User: The target is an NlpC/P60 family peptidase from Alphaproteobacteria, possibly just one domain of the protein.

Target sequence: MAPTRAALVAEARGWIGTPYHHQASRRGAGCDCFGLVRGVWRAFYGPEPVAVPAYTKDWGDVTGVETMLDSARAHLVERAVSEREPGDVLVFRMRRGIAKHAGILTGEATFVHATERAVVAEVPLDPFWRGRIAAVFSFPGVE

Starting minibinder, 70 residues: MKYTKKEFEIVYKLVKEGYKNGYSKLSIKAKGKFAFSERDKFKKQGKVKLSYDDFFDLFEEIDKEIKKLN

A model of the two together, with the target as the first chain:
Amino acid sequence: MAPTRAALVAEARGWIGTPYHHQASRRGAGCDCFGLVRGVWRAFYGPEPVAVPAYTKDWGDVTGVETMLDSARAHLVERAVSEREPGDVLVFRMRRGIAKHAGILTGEATFVHATERAVVAEVPLDPFWRGRIAAVFSFPGVE
Amino acid sequence: MKYTKKEFEIVYKLVKEGYKNGYSKLSIKAKGKFAFSERDKFKKQGKVKLSYDDFFDLFEEIDKEIKKLN
């Protein structure tokens, strides 16, 4: 059964306080931004459909490959940015070239994400973040 | 099998020795920090191939087993 948007938001918020750790996805123990999304997926959809290869923090910067966007397009349902709803995955582009950051929308103007040297936190989706949204995706079967 | 016998033995020793230093009473955050740090150390030595997640999961599996013996 697909989860409700409220259930997705509650799970994402349950990760708040998880320390940042590259290539990890264990609630409370450590995760990176992709690991947060992976953890929410596992809570409702079971095992992830593709083994996650080891990746570096400069993943895509050297090659120009949109690995994060490609993965999201393969497994999630892309939506217009203006049609985003709580529970959706927000993918951000922080530098020219490729999208490398992600979070989960929790309200009209808030989202949860993991950033380096911090813990998972819910923060305002302010003009800085809104201007950097590269794509929005819903989890499968959610409405 | 997610881990080799060698990997199991490494983690078993780490958890067992960790109990002498208070591992069983650590928060999940502190346990994660310890496990991830040790995973990097042993991976660099070529002794472990497990991901961070699989290495941490093995810590949790062994921690549960040792606690059952008490």
């Amino acid at each position: 059964m697909a989860p409700t948007r409220a259930a997705l938001v509650a799970e994402a918020r349950g990760w708040i306080g998880t320390p940042y750790h590259h290539q990890a996805s264990r609630r409370g123990a450590g995760c990176d931004c992709f690991g947060l999304v992976r953890g929410v997926w596992r809570a409702f959809y079971g095992p992830e459909p593709v083994a996650v290869p080891a990746y570096t923090k400069d993943w895509g910067d050297v090659t120009g490959v949109e690995t994060m966007l490609d993965s999201a397009r393969a497994h999630l349902v892309e939506r217009a940015v203006s049609e985003r709803e709580p529970g959706d995955v927000l993918v951000f582009r922080m530098r020219r070239g490729i999208a490398k950051h992600a979070g989960i929308l929790t309200g009209e103007a808030t989202f949860v994400h993991a950033t380096e040297r911090a813990v998972v936190a819910e923060v305002p989706l302010d003009p800085f973040w809104r201007g950097r949204i590269a794509a929005v995706f819903s989890f499968p079967g959610v409405e | 099998m997610k881990y080799t016998k060698k990997e199991f033995e490494i983690v078993y020793k780490l958890v067992k020795e960790g109990y002498k230093n208070g591992y069983s009473k650590l928060s999940i955050k502190a346990k994660g920090k310890f496990a991830f740090s040790e995973r990097d150390k042993f991976k660099k030595q070529g002794k472990v191939k497990l991901s961070y997640d699989d290495f941490f999961d093995l810590f949790e599996e062994i921690d549960k087993e040792i606690k059952k013996l008490n």

Where is the site?

Advisor: It lies mostly on target loop residues Gly17, Pro19 and His21 through Gly30, with Arg38 contributed by a helix. The binder faces it with helices 2 and 3. All structures here are computer models, and effects on binding are predicted from them, not measured.

User: What does I28M+F56W do?

Advisor: Computed binding goes down. Binder Ile28, in helix 2, rests against target Gly28 and Ala29, whereas methionine keeps only Gly28. In helix 3, tryptophan meets target Arg26 and Ala29 just as Phe56 does. The lost packing may matter, but either substitution could be responsible. The starting design remains the incumbent, the best so far and the basis for the next mutant.

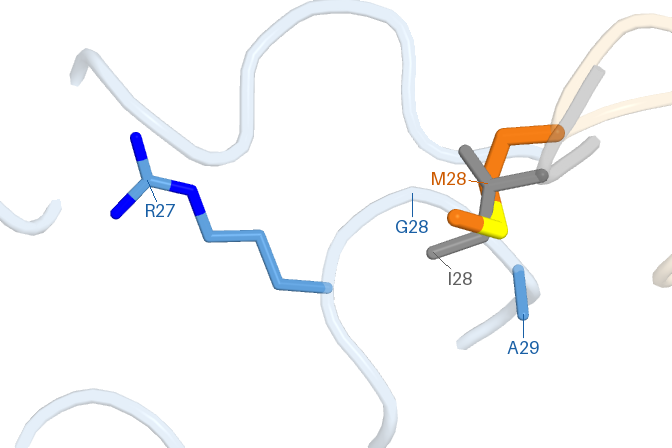
I28M beside target Arg27, Gly28 and Ala29, with the old side chain gray, the new one orange and target residues blue. Throughout, dashed lines are the polar contacts of just the one model drawn; the text counts only contacts that most of the models share.

User: How about K29S+F56L?

Advisor: The calculation strongly disfavors it. Binder Lys29 lies against target Pro19, and Phe56 against target Arg26 and Ala29. Both replacements are smaller and may leave these surfaces uncovered, but the mutant cannot be placed reliably, so its contacts are unknown.

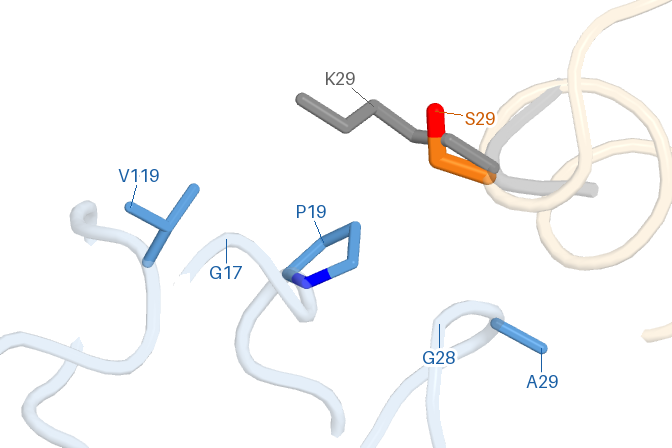
K29S near target Gly17, Pro19, Gly28 and Ala29.

User: And K6E+Y52V?

Advisor: Computed binding goes up, making this the incumbent. Binder Tyr52, in helix 3, contacts target His21 and Gln23; valine keeps both and adds Ala24. A compact, branched side chain may fit this loop better. Binder position 6, in helix 1, has no consistent target contact either way, though its charge reversal could contribute.

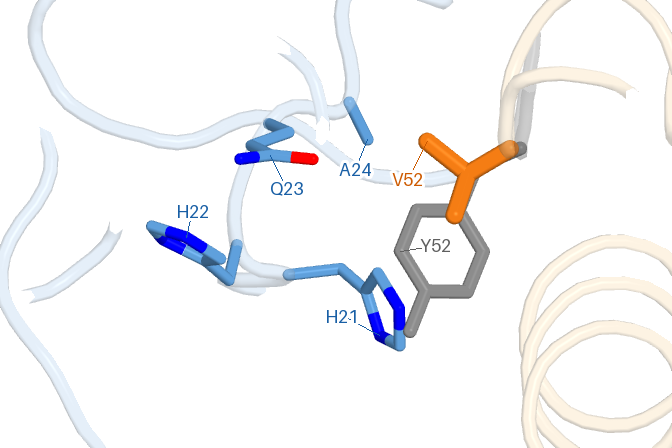
Y52V with target His21, His22, Gln23 and Ala24.

User: What happens with G32S+D53N?

Advisor: It is predicted to be highly deleterious. Binder Asp53 forms salt bridges with target Arg26 and Arg38 and a hydrogen bond to the Ser25 backbone. Asparagine is similar in shape but lacks the charge. Binder Gly32 just grazes target Ala29, where serine might crowd. Both explanations are inferences, since no dependable pose emerges.

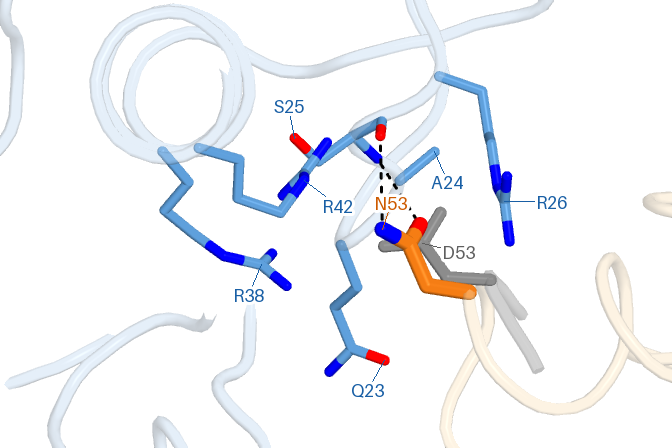
D53N among target Ser25, Arg26, Arg38 and Arg42.

User: What about K29Y+G32K?

Advisor: Computed binding drops sharply. These helix 2 positions face target Pro19 and Ala29, respectively. An aromatic ring and a long lysine could overfill the space beside the loop, although the mutant's placement is too uncertain to show that.

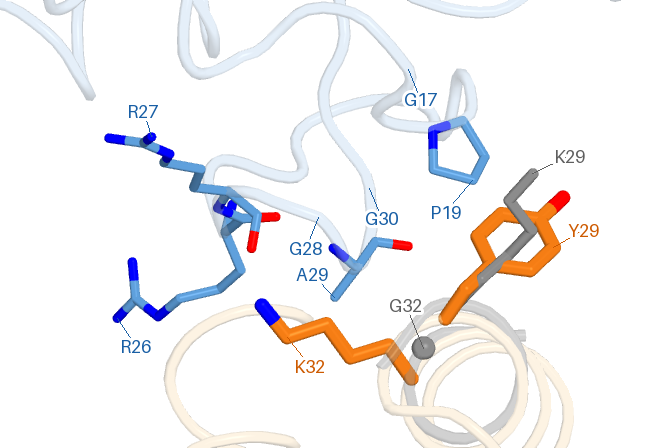
K29Y+G32K laid onto the incumbent's pose, near target Pro19, Gly28 and Ala29.

User: How does I28L+V52A fare?

Advisor: It is heavily disfavored by the calculation. Leucine retains isoleucine's contacts with target Gly28 and Ala29. Alanine at binder position 52 still touches target Ala24 but loses His21 and Gln23. That suggests alanine is too small, though leucine's different branching may also cost something.

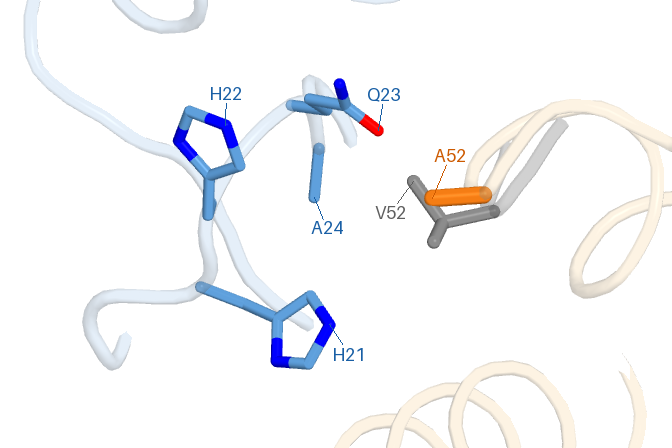
V52A beside target His21, Gln23 and Ala24.

User: And S37G+F42Y?

Advisor: This pair is predicted to be beneficial and joins the incumbent. Neither helix 2 position touches the target consistently, before or after, so their contacts do not explain the gain.

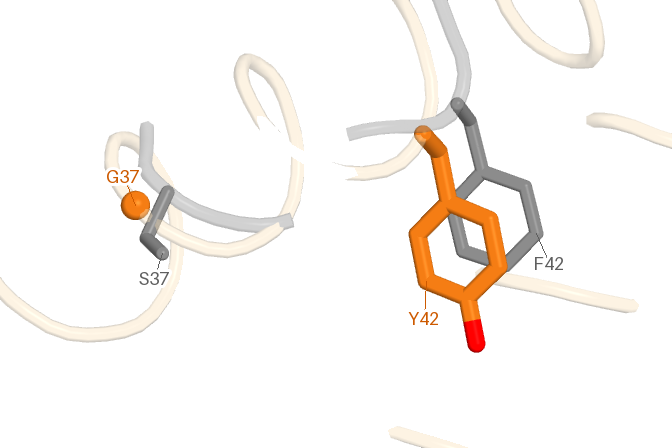
S37G+F42Y, with no target residue near enough to draw.

User: What does I28Y+V52F do?

Advisor: Computed binding falls steeply. Binder Ile28 sits against target Gly28 and Ala29, and Val52 against target His21, Gln23 and Ala24; with rings at both positions, no convincing pose is found. The starting design accommodates tyrosine at 52, so crowding at 28 seems the likelier cause of the lost pose.

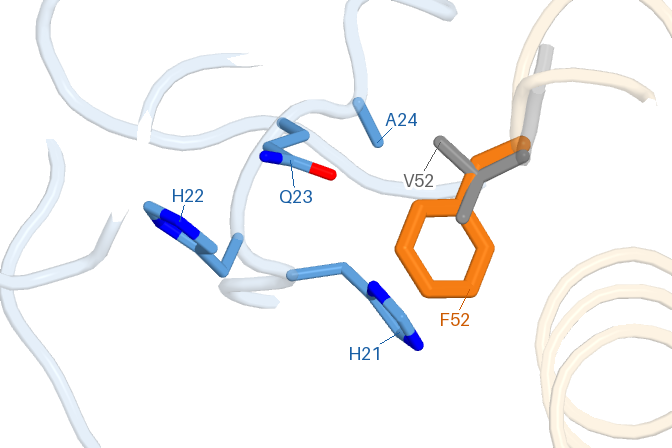
V52F near target His21, His22, Gln23 and Ala24.

User: How about F36H+D53A?

Advisor: The calculation disfavors it by a wide margin. Binder Phe36, in helix 2, covers target His21, Ala24, Ala29 and Gly30. Histidine is smaller and more polar, while alanine at 53 cannot pair with the target arginines. The mutant has no trustworthy placement, plausibly because packing and charge pairing suffer together.

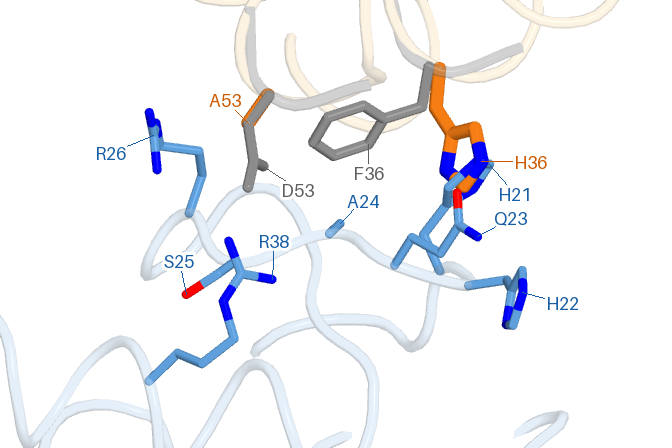
F36H+D53A laid onto the incumbent's pose, with target His21, Ala24, Arg26 and Arg38.

User: And F36Q+D53N?

Advisor: Computed binding again goes far down. Glutamine replaces the broad hydrophobic ring with a flexible polar chain, and asparagine removes the charge facing target Arg26 and Arg38. The pose is unresolved, suggesting that these amides, taken together, cannot stand in for the ring and the acid.

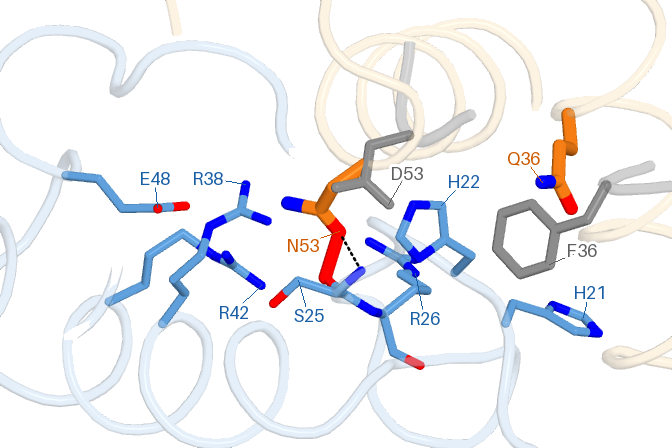
F36Q+D53N near target His21, Ser25, Arg26 and Arg38.

User: What comes of F56L+I66F?

Advisor: The predicted effect is severely deleterious. Binder Phe56 lies against target Arg26 and Ala29, whereas Ile66, farther along helix 3, has no regular target contact. The new contacts cannot be assigned. Both mutants containing F56L fare poorly, hinting that a flat ring suits the arginine's surface, though neither isolates that substitution.

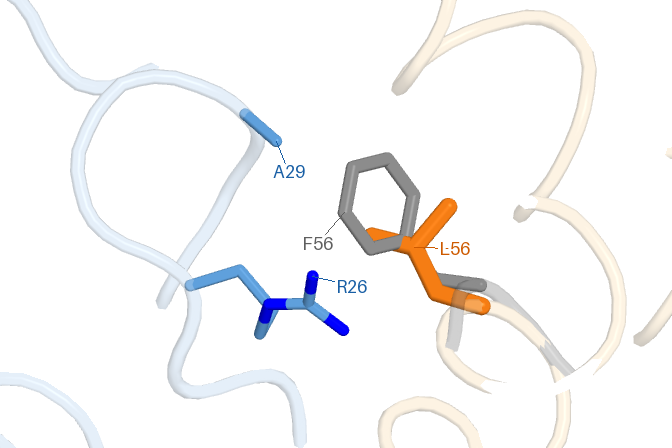
F56L beside target Arg26 and Ala29.

User: What about I28Y+F56Y?

Advisor: It is strongly disfavored by the calculation, and its pose is uncertain. Binder Ile28 meets target Gly28 and Ala29, small residues that offer mostly backbone, so tyrosine may lack room. At binder position 56, the added hydroxyl could be costly to bury. The effects cannot be separated.

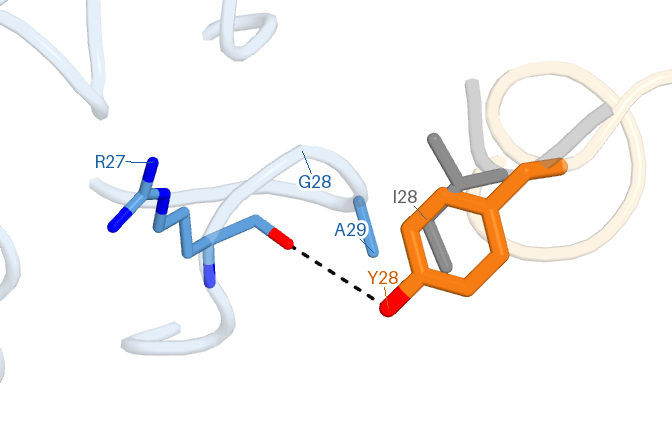
I28Y with target Arg27, Gly28 and Ala29.

User: How does D40L+D53V do?

Advisor: Computed binding goes down greatly. In the incumbent, Asp40 of helix 2 hydrogen-bonds to target His21, while Asp53 engages target Ser25, Arg26 and Arg38. Hydrocarbon side chains can supply neither hydrogen bonds nor salt bridges, which may explain why no reliable complex is modelled.

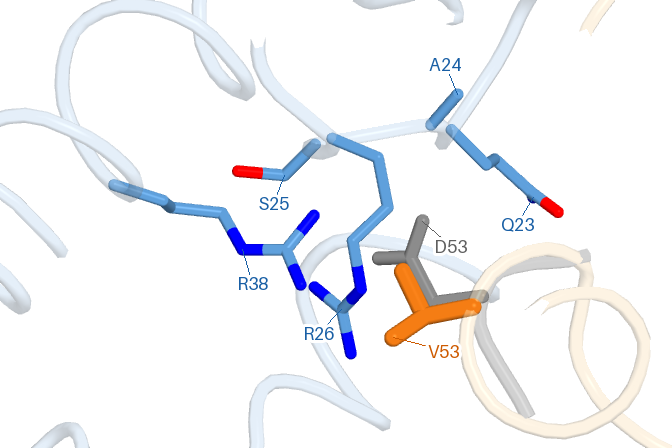
D53V laid onto the incumbent's pose, near target Ser25, Arg26 and Arg38.

User: And V11A+Y12K?

Advisor: The calculation favors this mutant, so it becomes the incumbent. Both positions are in helix 1 and lack persistent target contacts in either form. An indirect effect through helix packing or surface charge is possible, but the contacts offer no explanation.

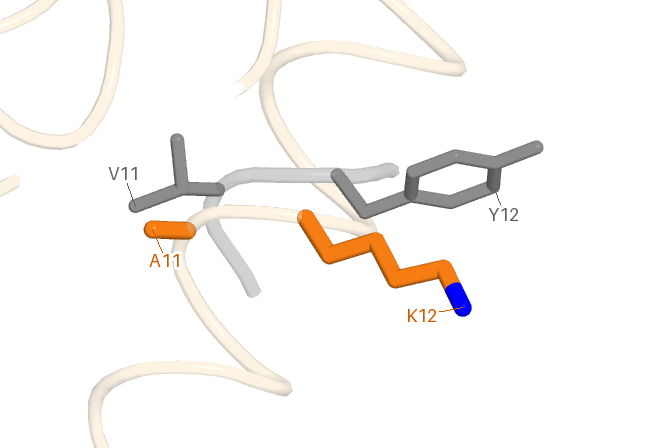
V11A+Y12K, with no target residue within drawing range.

User: What happens with K29H+F36Y?

Advisor: It is predicted to be deleterious. Binder His29 keeps lysine's contact with target Pro19, adds packing against Gly28, and hydrogen-bonds to the backbones of Gly17 and Gly28. Binder Tyr36 touches the same target residues as phenylalanine. The contacts therefore do not account for the decline; perhaps burying polar groups costs more than the new bonds repay.

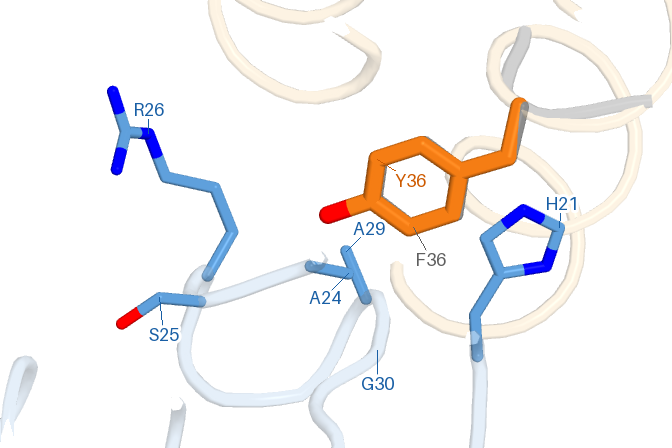
F36Y among target His21, Ala24, Ala29 and Gly30.

User: How about I28R+D57N?

Advisor: There is a large drop in computed binding. Binder Arg28 preserves the contacts with target Gly28 and Ala29 and adds a hydrogen bond to the Arg27 backbone, while binder Phe36 gains contact with target Arg26. However, the salt bridge from binder Asp57 to that arginine becomes a hydrogen bond from asparagine. Removing an acid and adding positive charge near target arginines probably outweighs the gains.

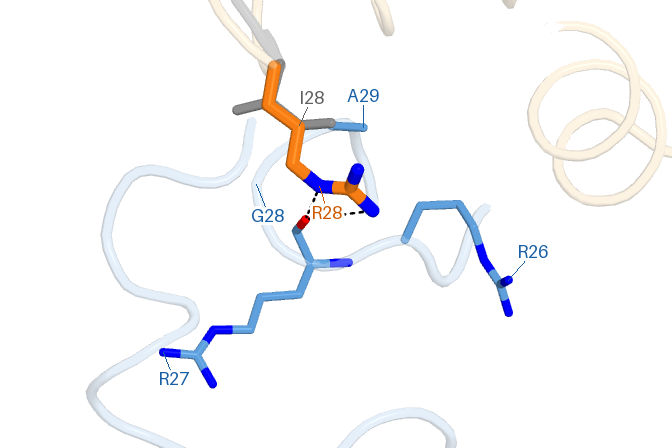
I28R beside target Arg26, Arg27, Gly28 and Ala29.

User: What does Y19F+Y42F do?

Advisor: It is predicted to be about neutral, and the incumbent stays. Neither binder position 19, in helix 1, nor 42 holds a target contact, with or without its hydroxyl. Since this reverses F42Y, the earlier gain may owe more to S37G, although Y19F clouds the comparison.

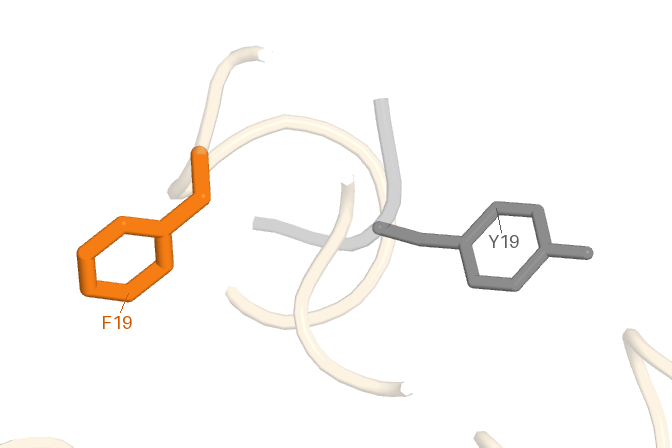
Y19F, with the old binder laid onto the new pose and no target residue close enough to draw.

User: And I28W+K29M?

Advisor: The calculation heavily disfavors it. Binder Ile28 and Lys29 fit against target Gly28, Ala29 and Pro19, but the mutant has no well-defined pose. Tryptophan may be too bulky, as suspected for tyrosine, and methionine also removes lysine's charge.

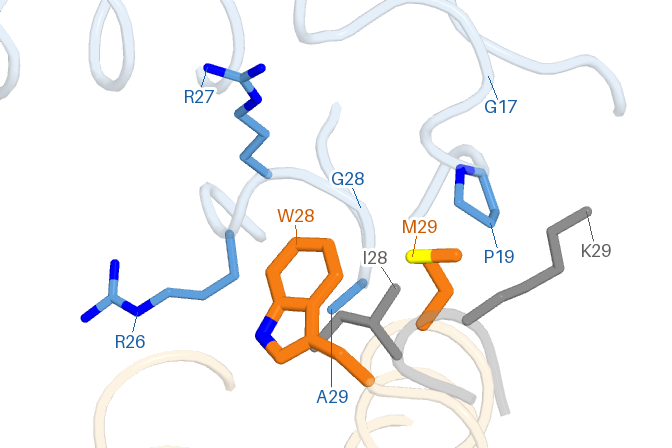
I28W+K29M laid onto the incumbent's pose, near target Pro19, Gly28 and Ala29.

User: Which design is best overall?

Advisor: The incumbent carrying K6E+V11A+Y12K+S37G+F42Y+Y52V. Its computed binding is far above that of the start, and its interface is confidently predicted. Of the substituted residues, only Val52 consistently touches the target, at Gln23 and Ala24 in this model.

Final sequence: MKYTKEEFEIAKKLVKEGYKNGYSKLSIKAKGKFAFGERDKYKKQGKVKLSVDDFFDLFEEIDKEIKKLN

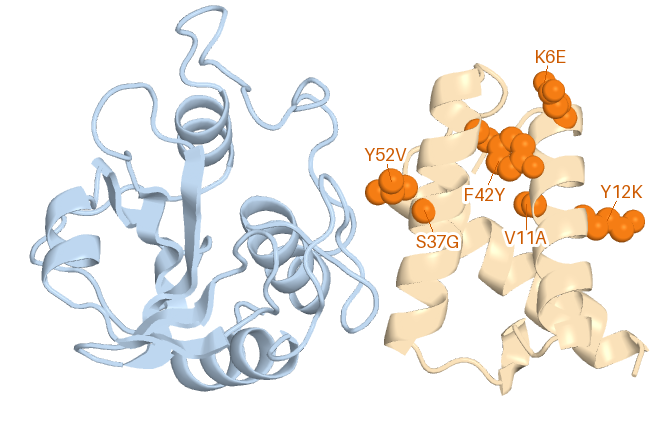
The whole final complex, with the target pale blue, the binder pale orange and side chains that differ from the start as orange spheres.

User: What does this target want from a binder?

Advisor: The predictions favor acids facing its arginines and closely fitted hydrophobic groups along its loop. Binder Asp53 pairs with target Arg26 and Arg38 and bonds to the Ser25 backbone. Binder Asp57 also pairs with target Arg26, and binder Asp40 hydrogen-bonds to target His21.

For packing, they favor phenylalanine at binder positions 36 and 56, isoleucine at 28, valine at 52 and lysine at 29, with glycine retained at 32. Most of this evidence comes from paired substitutions, so each individual preference is tentative.

They argue against neutralizing the interface acids, putting large rings or positive charge at 28, making 36 polar, swapping the ring at 56 for leucine, or shrinking 52 to alanine. Extra hydrogen bonds do not guarantee better computed binding, and substitutions outside the interface can raise it.